Side-chain swaps in a minibinder against a Lachnospiraceae mRNA interferase

A phenylalanine on a helix, right beside an isoleucine, was the most distinctive residue of this site on a Lachnospiraceae mRNA interferase. Facing it was a helical minibinder of 85 residues. Every structure and binding effect described here was computed rather than measured.

Target sequence: MLVVQRGDIYLADLGEGVGSEQRGERPVLIVQNNKGNIFSPTVTVLPITTKIHKSEGMPTHVIIDDLKVLTEKSAIMAEQITTIDKTKLIRKLGILDKQFMSKVVNPKLLIQLGFYVEDKKEWRKHY

Starting binder: SKKNLRVAKKLVPVAENLEQFLSDEDDQEMYSAIAALFQGEMTAEDALKKMADLIERGRPNMSKKALKKILRLFKKAIEESKKPN

The two are predicted to dock like this:
Amino acid sequence: MLVVQRGDIYLADLGEGVGSEQRGERPVLIVQNNKGNIFSPTVTVLPITTKIHKSEGMPTHVIIDDLKVLTEKSAIMAEQITTIDKTKLIRKLGILDKQFMSKVVNPKLLIQLGFYVEDKKEWRKHY
Amino acid sequence: SKKNLRVAKKLVPVAENLEQFLSDEDDQEMYSAIAALFQGEMTAEDALKKMADLIERGRPNMSKKALKKILRLFKKAIEESKKPN
């Protein structure tokens, strides 16, 4: 069974999707806890898009402009959180560091899940 | 094996308490070892040796309280490894 870690970026096949769901082959960010990453046949992910013009004003988007793992500036979409079978993961593209995960990604996950995040006006200006 | 699964499950709490004291690279090494144990790609003995090494790598960053808790959890994984398969 494939072993992944929180913060990994993989190319994944999201399949057909339904309605406004993200679909097709695209990069995804692993956000599942590490116990699940070891023992579960499924993985919880955030899809990544290059259509960053749609990210303006989106409090649940994280802009990535580190081209070590992606070919172009992209957005992680926390509102598109989904769980897929690990067999849908095609290949590892890279990994985000723990500080970026804790300080940037985790707050957007909390916002998407309805938790209050005492955030500053700054994230509204960047999205 | 069933022993590998039981030891891997006991090592997860060790890792969850240890990770804040390790580099990103050491974290990856830590979780990869637990996964290798679970999948039968590493023996329980080798996984425990790897975990002991990682505890030592993190020790300079720990309070006495954190170290005591981590060692208590690690002892449980060691005890599990001594049980029959």

The binder's first helix laid Leu5, Ala8, Lys9 and Val12 against that phenylalanine, target Phe39. Its second helix ran from target Lys98, past Gln5, to the target's Ile38 and N-terminus. Each variant was made from the template, meaning the best design so far. All swaps were in the binder.

The first variant combined p.Val12Ala, p.Tyr31Trp and p.Ile70Val. Val12 had touched target Lys35 and Phe39, Tyr31 in the second helix had touched target Asn34, and Ile70 in the fourth had no lasting contact. The effect on predicted binding was strongly favorable, and this became the template. Ala12 kept both partners, Trp31 spread across target Asn34, Lys35 and Ile38, and binder Glu16 reached target Lys35. The larger ring plausibly buried more surface, although no swap was tested alone.

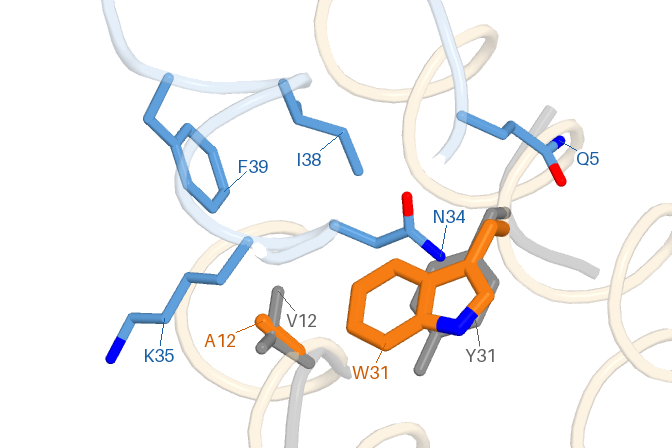
Swaps p.Tyr31Trp and p.Val12Ala, with old side chains gray, new ones orange, and target Gln5, Asn34, Lys35, Ile38 and Phe39 blue. Here and below, any dashes link polar atoms that lie close in one sampled model; only those that persist from model to model count as bonds in the text.

The swap p.Gln28Asn shortened a second-helix residue that lay against target Gln5 and Ile95, with a backbone hydrogen bond to the former. Predicted binding diminished. Asn28 kept target Gln5 and bonded to target Lys98, but the Ile95 contact went, as did the backbone bonds from binder Glu19 and Leu22 to that lysine. Asparagine probably lacked the reach.

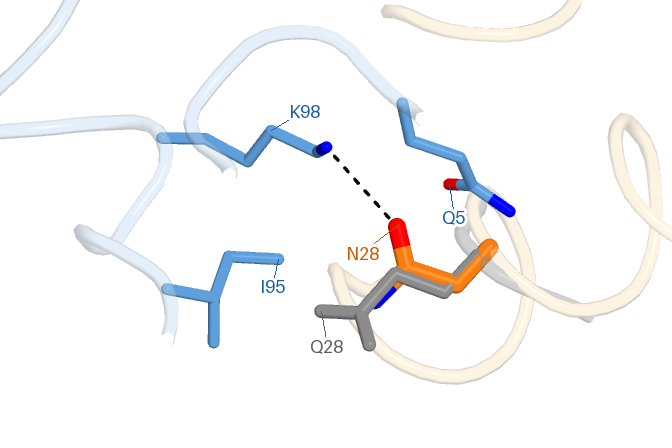
Swap p.Gln28Asn with target Gln5, Ile95 and Lys98.

Next, p.Trp31Thr removed the ring covering target Asn34, Lys35 and Ile38. The computed call was far worse. The binder could no longer be placed reliably, suggesting that the ring was an anchor a small side chain could not replace.

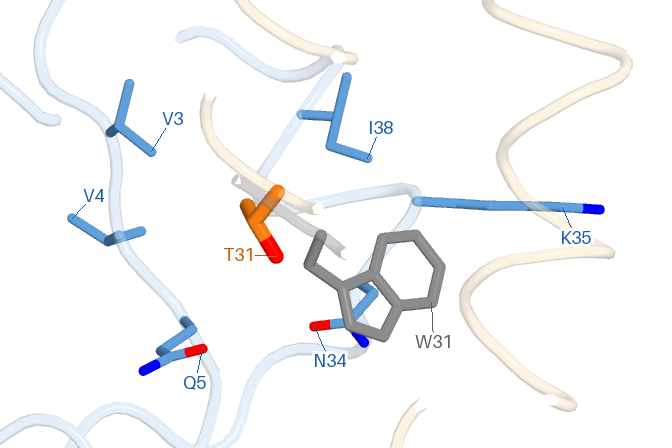
Swap p.Trp31Thr near target Asn34, Lys35 and Ile38.

Another variant changed the same ring with p.Trp31Phe and added p.Ser32Asp and p.Gln39Asp along the second helix. Ser32 had hydrogen-bonded to target Gln5, and Gln39 to the backbone of target Met1. The predicted effect was severely detrimental. No dependable complex emerged, so the smaller ring could not be separated from the two new charges as the cause.

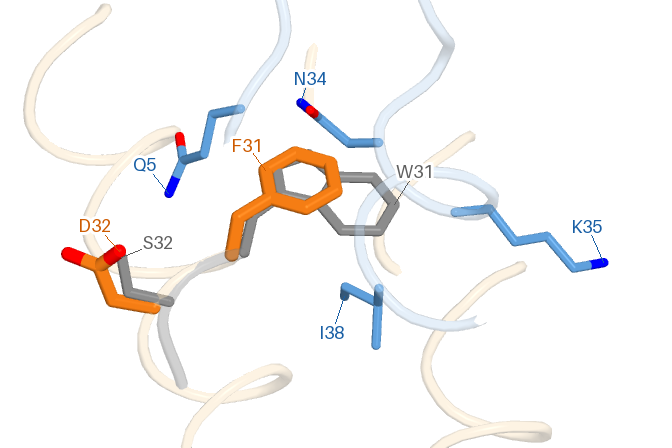
Swaps p.Trp31Phe and p.Ser32Asp laid onto the template's pose, with target Gln5, Asn34, Lys35 and Ile38.

Then came p.Asn4Lys, p.Asp24Glu and p.Asp27Gln. Asn4 had no regular partner, whereas both aspartates, early in the second helix, held target Lys98, Asp24 by its backbone and Asp27 through a salt bridge. Modelled binding weakened. None of the new residues kept steady contact, and three other binder residues lost backbone bonds. Gains elsewhere, including a salt bridge from binder Glu16 to target Lys35, apparently did not repay the loosened grip on target Lys98.

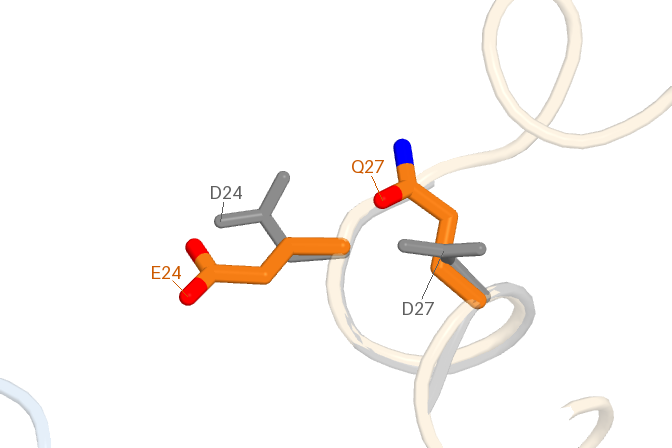
Swaps p.Asp24Glu and p.Asp27Gln, with the old binder laid onto the new pose.

The swap p.Ile34Met replaced a branched second-helix side chain resting on target Ile38. The prediction was far worse. Met34 still touched that isoleucine and binder Trp31 gained target Gln5, but binder Ala35 lost target Ile38 and binder Leu22 lost its bond to target Lys98. These modest shifts did not explain so large a penalty.

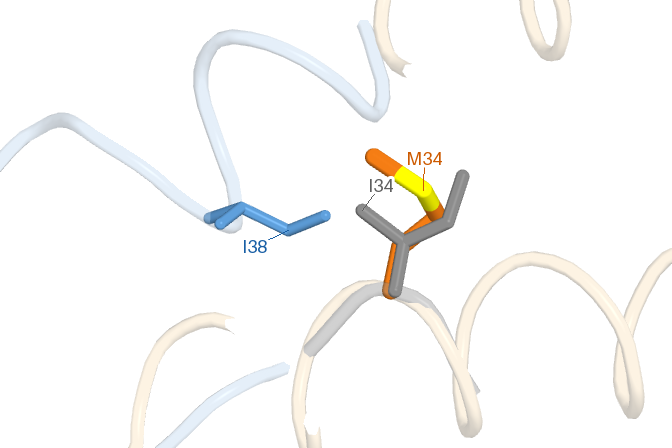
Swap p.Ile34Met beside target Ile38.

The combination p.Lys9Glu, p.Asp24Glu and p.Phe38Leu altered both ends of the interface. Lys9 had lain on target Phe39, Asp24 on target Lys98, and Phe38, late in the second helix, on target Ile38 and Phe39. The effect on computed binding was highly unfavorable. Glu9 retained its packing, but Glu24 and Leu38 only grazed the target, and backbone bonds to target Gln5 and Lys98 disappeared. Both ends seemed to have loosened.

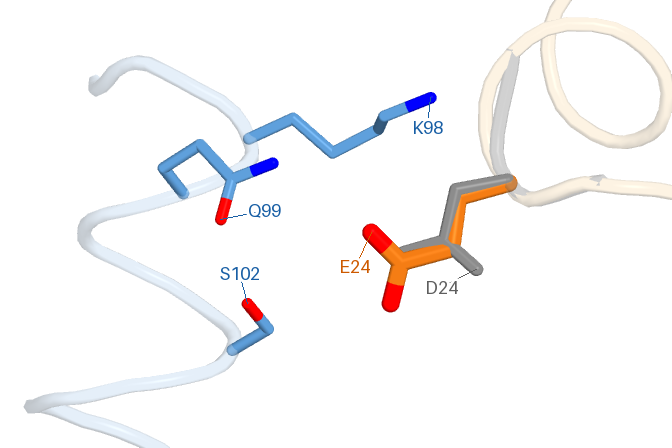
Swap p.Asp24Glu with target Lys98, Gln99 and Ser102, the old binder laid onto the new pose.

With p.Trp31Ser, p.Ala35Met and p.Gln39Ser, the changes fell on the central ring, an alanine against target Val3 and Ile38, and the glutamine bonded to target Met1. Predicted binding fell sharply. No trustworthy arrangement was found, and given the threonine result, losing the ring may have been enough.

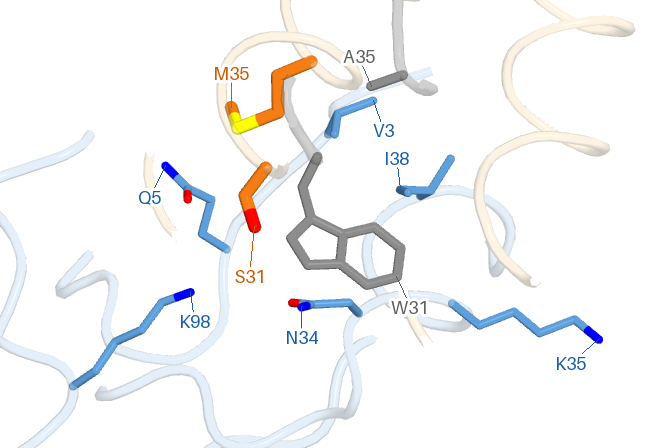
Swaps p.Trp31Ser and p.Ala35Met near target Val3, Asn34, Lys35 and Ile38.

The next variant carried p.Lys9Glu, p.Phe38Ile and p.Gln39Leu, at residues that had together covered target Phe39, Ile38 and Met1. The computed call was much worse. Its placement was too uncertain to read contacts from, though the swaps had removed both an aromatic face and a hydrogen-bonding amide.

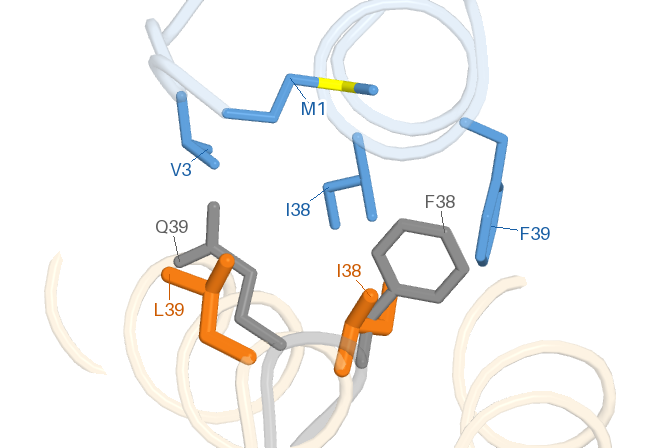
Swaps p.Phe38Ile and p.Gln39Leu laid onto the template's pose, with target Met1, Val3, Ile38 and Phe39.

The swaps p.Leu22Glu, p.Asp24Trp and p.Ser32His came together. Leu22, in the loop between the first two helices, had joined Asp24 in bonding to target Lys98, while Ser32 had bonded to target Gln5. Their predicted effect was very damaging. Without a credible complex, the loss could not be traced to any one of them.

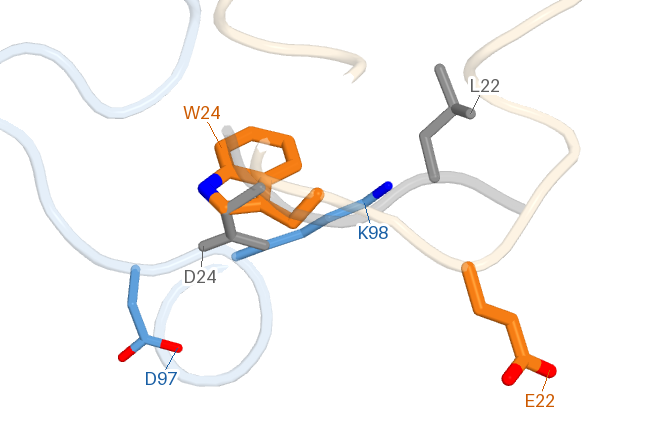
Swaps p.Asp24Trp and p.Leu22Glu with target Asp97 and Lys98.

The swap p.Gln28Arg put a longer, positive side chain where glutamine had touched target Gln5 and Ile95. Predicted binding was enhanced, and this became the template. Arg28 kept those contacts and the backbone bond, and added a salt bridge to target Asp8. That pairing presumably outweighed the nearby positive charge of target Lys92 and the loss of binder Asp27's packing on target Lys98.

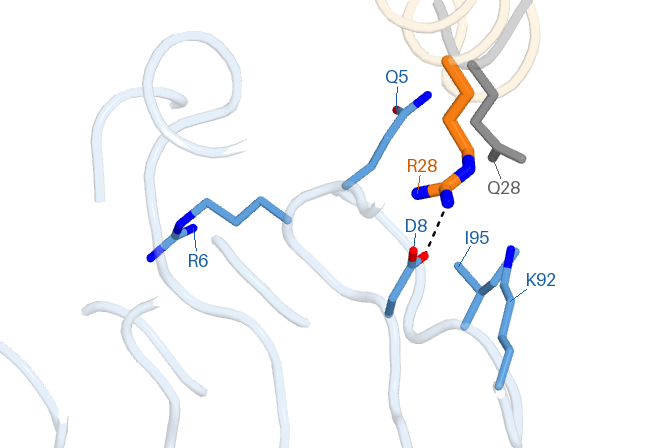
Swap p.Gln28Arg with target Gln5, Asp8, Lys92 and Ile95.

On that template, p.Arg28Trp exchanged the partner of target Asp8 for a bulky aromatic. The model rated it far worse. The binder sat differently, with Trp28 just brushing target Arg6. This polar spot seemed to suit a long, flexible chain better than a rigid ring.

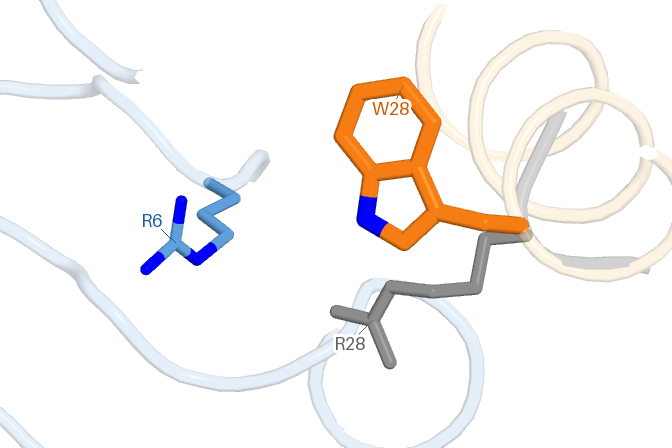
Swap p.Arg28Trp near target Arg6, the old binder laid onto the new pose.

The swap p.Asp24Arg reversed the charge of the residue that lay against target Lys98 and bonded to its backbone. The effect on predicted binding was detrimental. Arg24 made only glancing contact with target Ile95, Leu96 and Asp97, probably because arginine could not accept a hydrogen bond as the short carboxylate could.

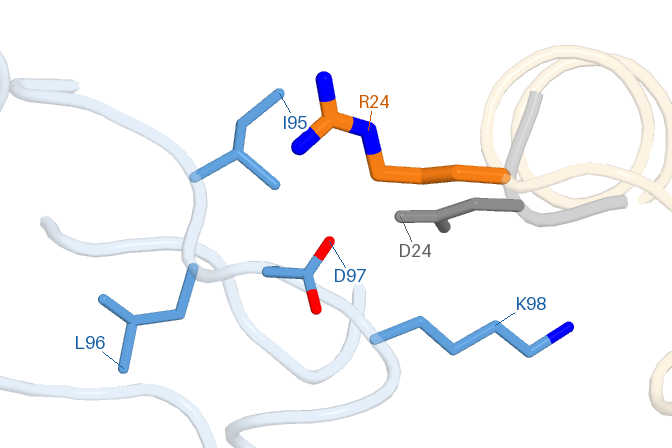
Swap p.Asp24Arg with target Ile95, Leu96, Asp97 and Lys98.

Another variant joined p.Gln20Tyr, p.Asp24Trp and p.Ser32Asn. Gln20, in the first helix, had skimmed target Lys98, Asp24 had held it, and Ser32 had bonded to target Gln5. Modelled binding was greatly diminished. Tyr20 found no steady partner, Asn32 kept its bond, and Trp24 lay along target residues Ile95 to Lys98. However, binder Glu19 and Asp27 lost their polar links to that lysine, suggesting that broader packing was a poor substitute.

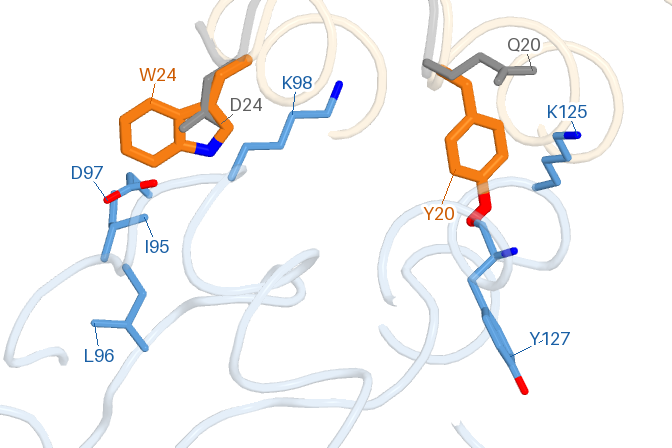
Swaps p.Asp24Trp and p.Gln20Tyr with target Ile95 to Lys98, Lys125 and Tyr127.

The swap p.Ala35Phe enlarged the small residue facing target Val3 and Ile38. The computed call was worse. Phe35 kept both and added target Met1 and Leu2, so the contacts alone offered no explanation. Crowding was one possibility.

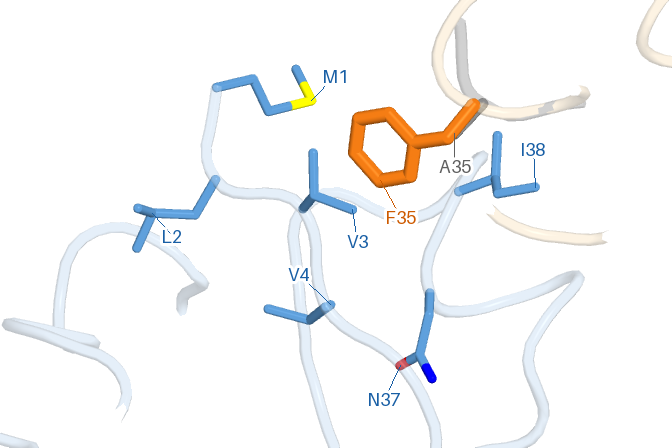
Swap p.Ala35Phe with target Met1, Leu2, Val3 and Ile38.

In the first helix, p.Glu19Asp shortened a residue whose backbone bonded to target Lys98. The predicted effect was about neutral, and the template stayed. The bond survived, as befitted a main-chain interaction, and binder Ala12 picked up target Phe39.

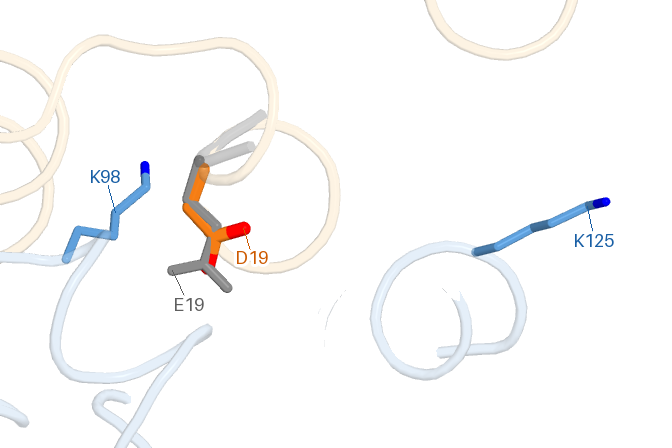
Swap p.Glu19Asp with target Lys98 and Lys125.

The swaps p.Lys9Ile, p.Asp24Lys and p.Trp31Glu replaced partners of target Phe39, target Lys98 and the patch around target Asn34, respectively. Expected binding dropped steeply. The model settled on no convincing complex, as with the other variants that gave up Trp31.

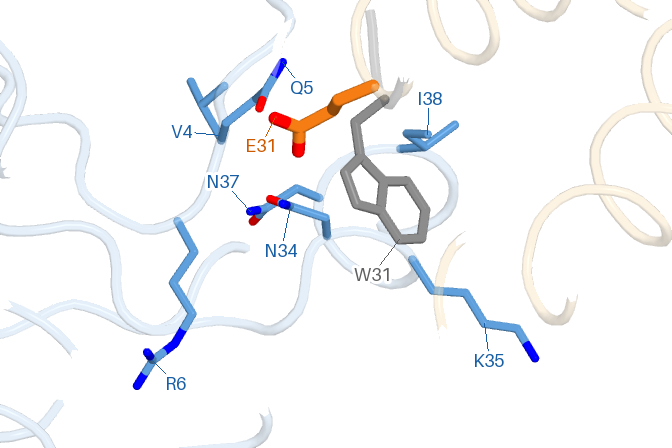
Swap p.Trp31Glu laid onto the template's pose, near target Gln5, Asn34, Lys35 and Ile38.

With p.Gln20Met, p.Asp24Lys and p.Asp27Ala, three neighbors of target Lys98 changed, including both aspartates. The prediction came out worse. Lys24 still lay against the lysine but made no hydrogen bond, Ala27 only grazed target Gln5, and Met20 had no stable contact. Binder Ala12 gained target Phe39, which probably could not offset the missing bond and salt bridge.

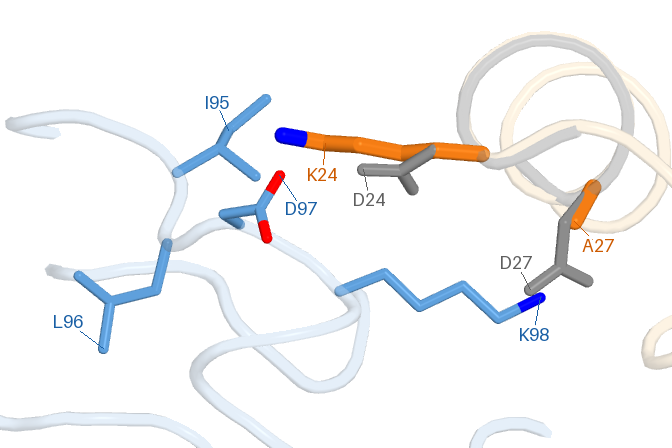
Swaps p.Asp24Lys and p.Asp27Ala with target Ile95, Leu96, Asp97 and Lys98.

A further variant combined p.Ala8Leu, p.Glu19Asp and p.Phe38Val. Ala8 had touched target Phe39, Glu19 had bonded to target Lys98, and Phe38 had spanned target Met1, Ile38 and Phe39. The effect on predicted binding was strongly detrimental. Leu8 and Asp19 kept their contacts, but Val38 scarcely reached target Ile38. Binder Lys9 and Ala12 lost their packing, and binder Asp24 lost its hydrogen bond. Since p.Glu19Asp alone had been neutral, the likely causes were the missing ring, the added bulk at position 8, or both.

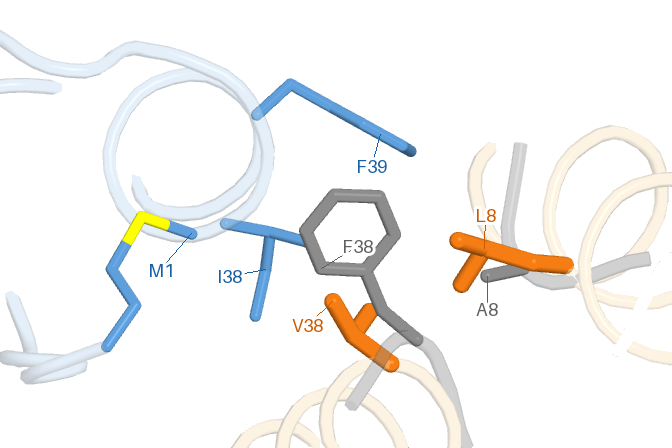
Swaps p.Phe38Val and p.Ala8Leu with target Met1, Ile38 and Phe39.

The best design overall carried p.Val12Ala, p.Gln28Arg, p.Tyr31Trp and p.Ile70Val. It was predicted to bind far better than the start, with a confidently modelled interface.

Final binder: SKKNLRVAKKLAPVAENLEQFLSDEDDREMWSAIAALFQGEMTAEDALKKMADLIERGRPNMSKKALKKVLRLFKKAIEESKKPN

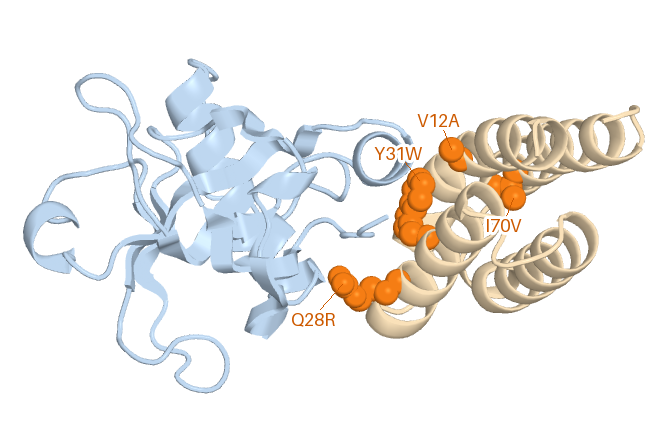
The final complex, with the target pale blue, the binder pale orange and side chains that differ from the start as orange spheres.

Above all, the predictions favored a large aromatic, tryptophan, at binder position 31, covering target Asn34, Lys35 and Ile38. Around it they favored branched Ile34 and small Ala35 against target Ile38, while the first helix covered target Phe39. Binder Phe38 also appeared worth keeping, although it was only ever changed alongside other residues. At the polar end, they favored a long, positive Arg28 reaching target Asp8, and a short, acidic Asp24 at target Lys98, probably supported by the salt bridge from binder Asp27.

The predictions disfavored shrinking the binder's rings at 31 or 38, methionine at 34, a bulky ring at 28 or 35, a shorter chain at 28, and every replacement tried for Asp24. Touching more of the target was not enough to improve predicted binding, particularly when it cost the polar bonds around target Lys98.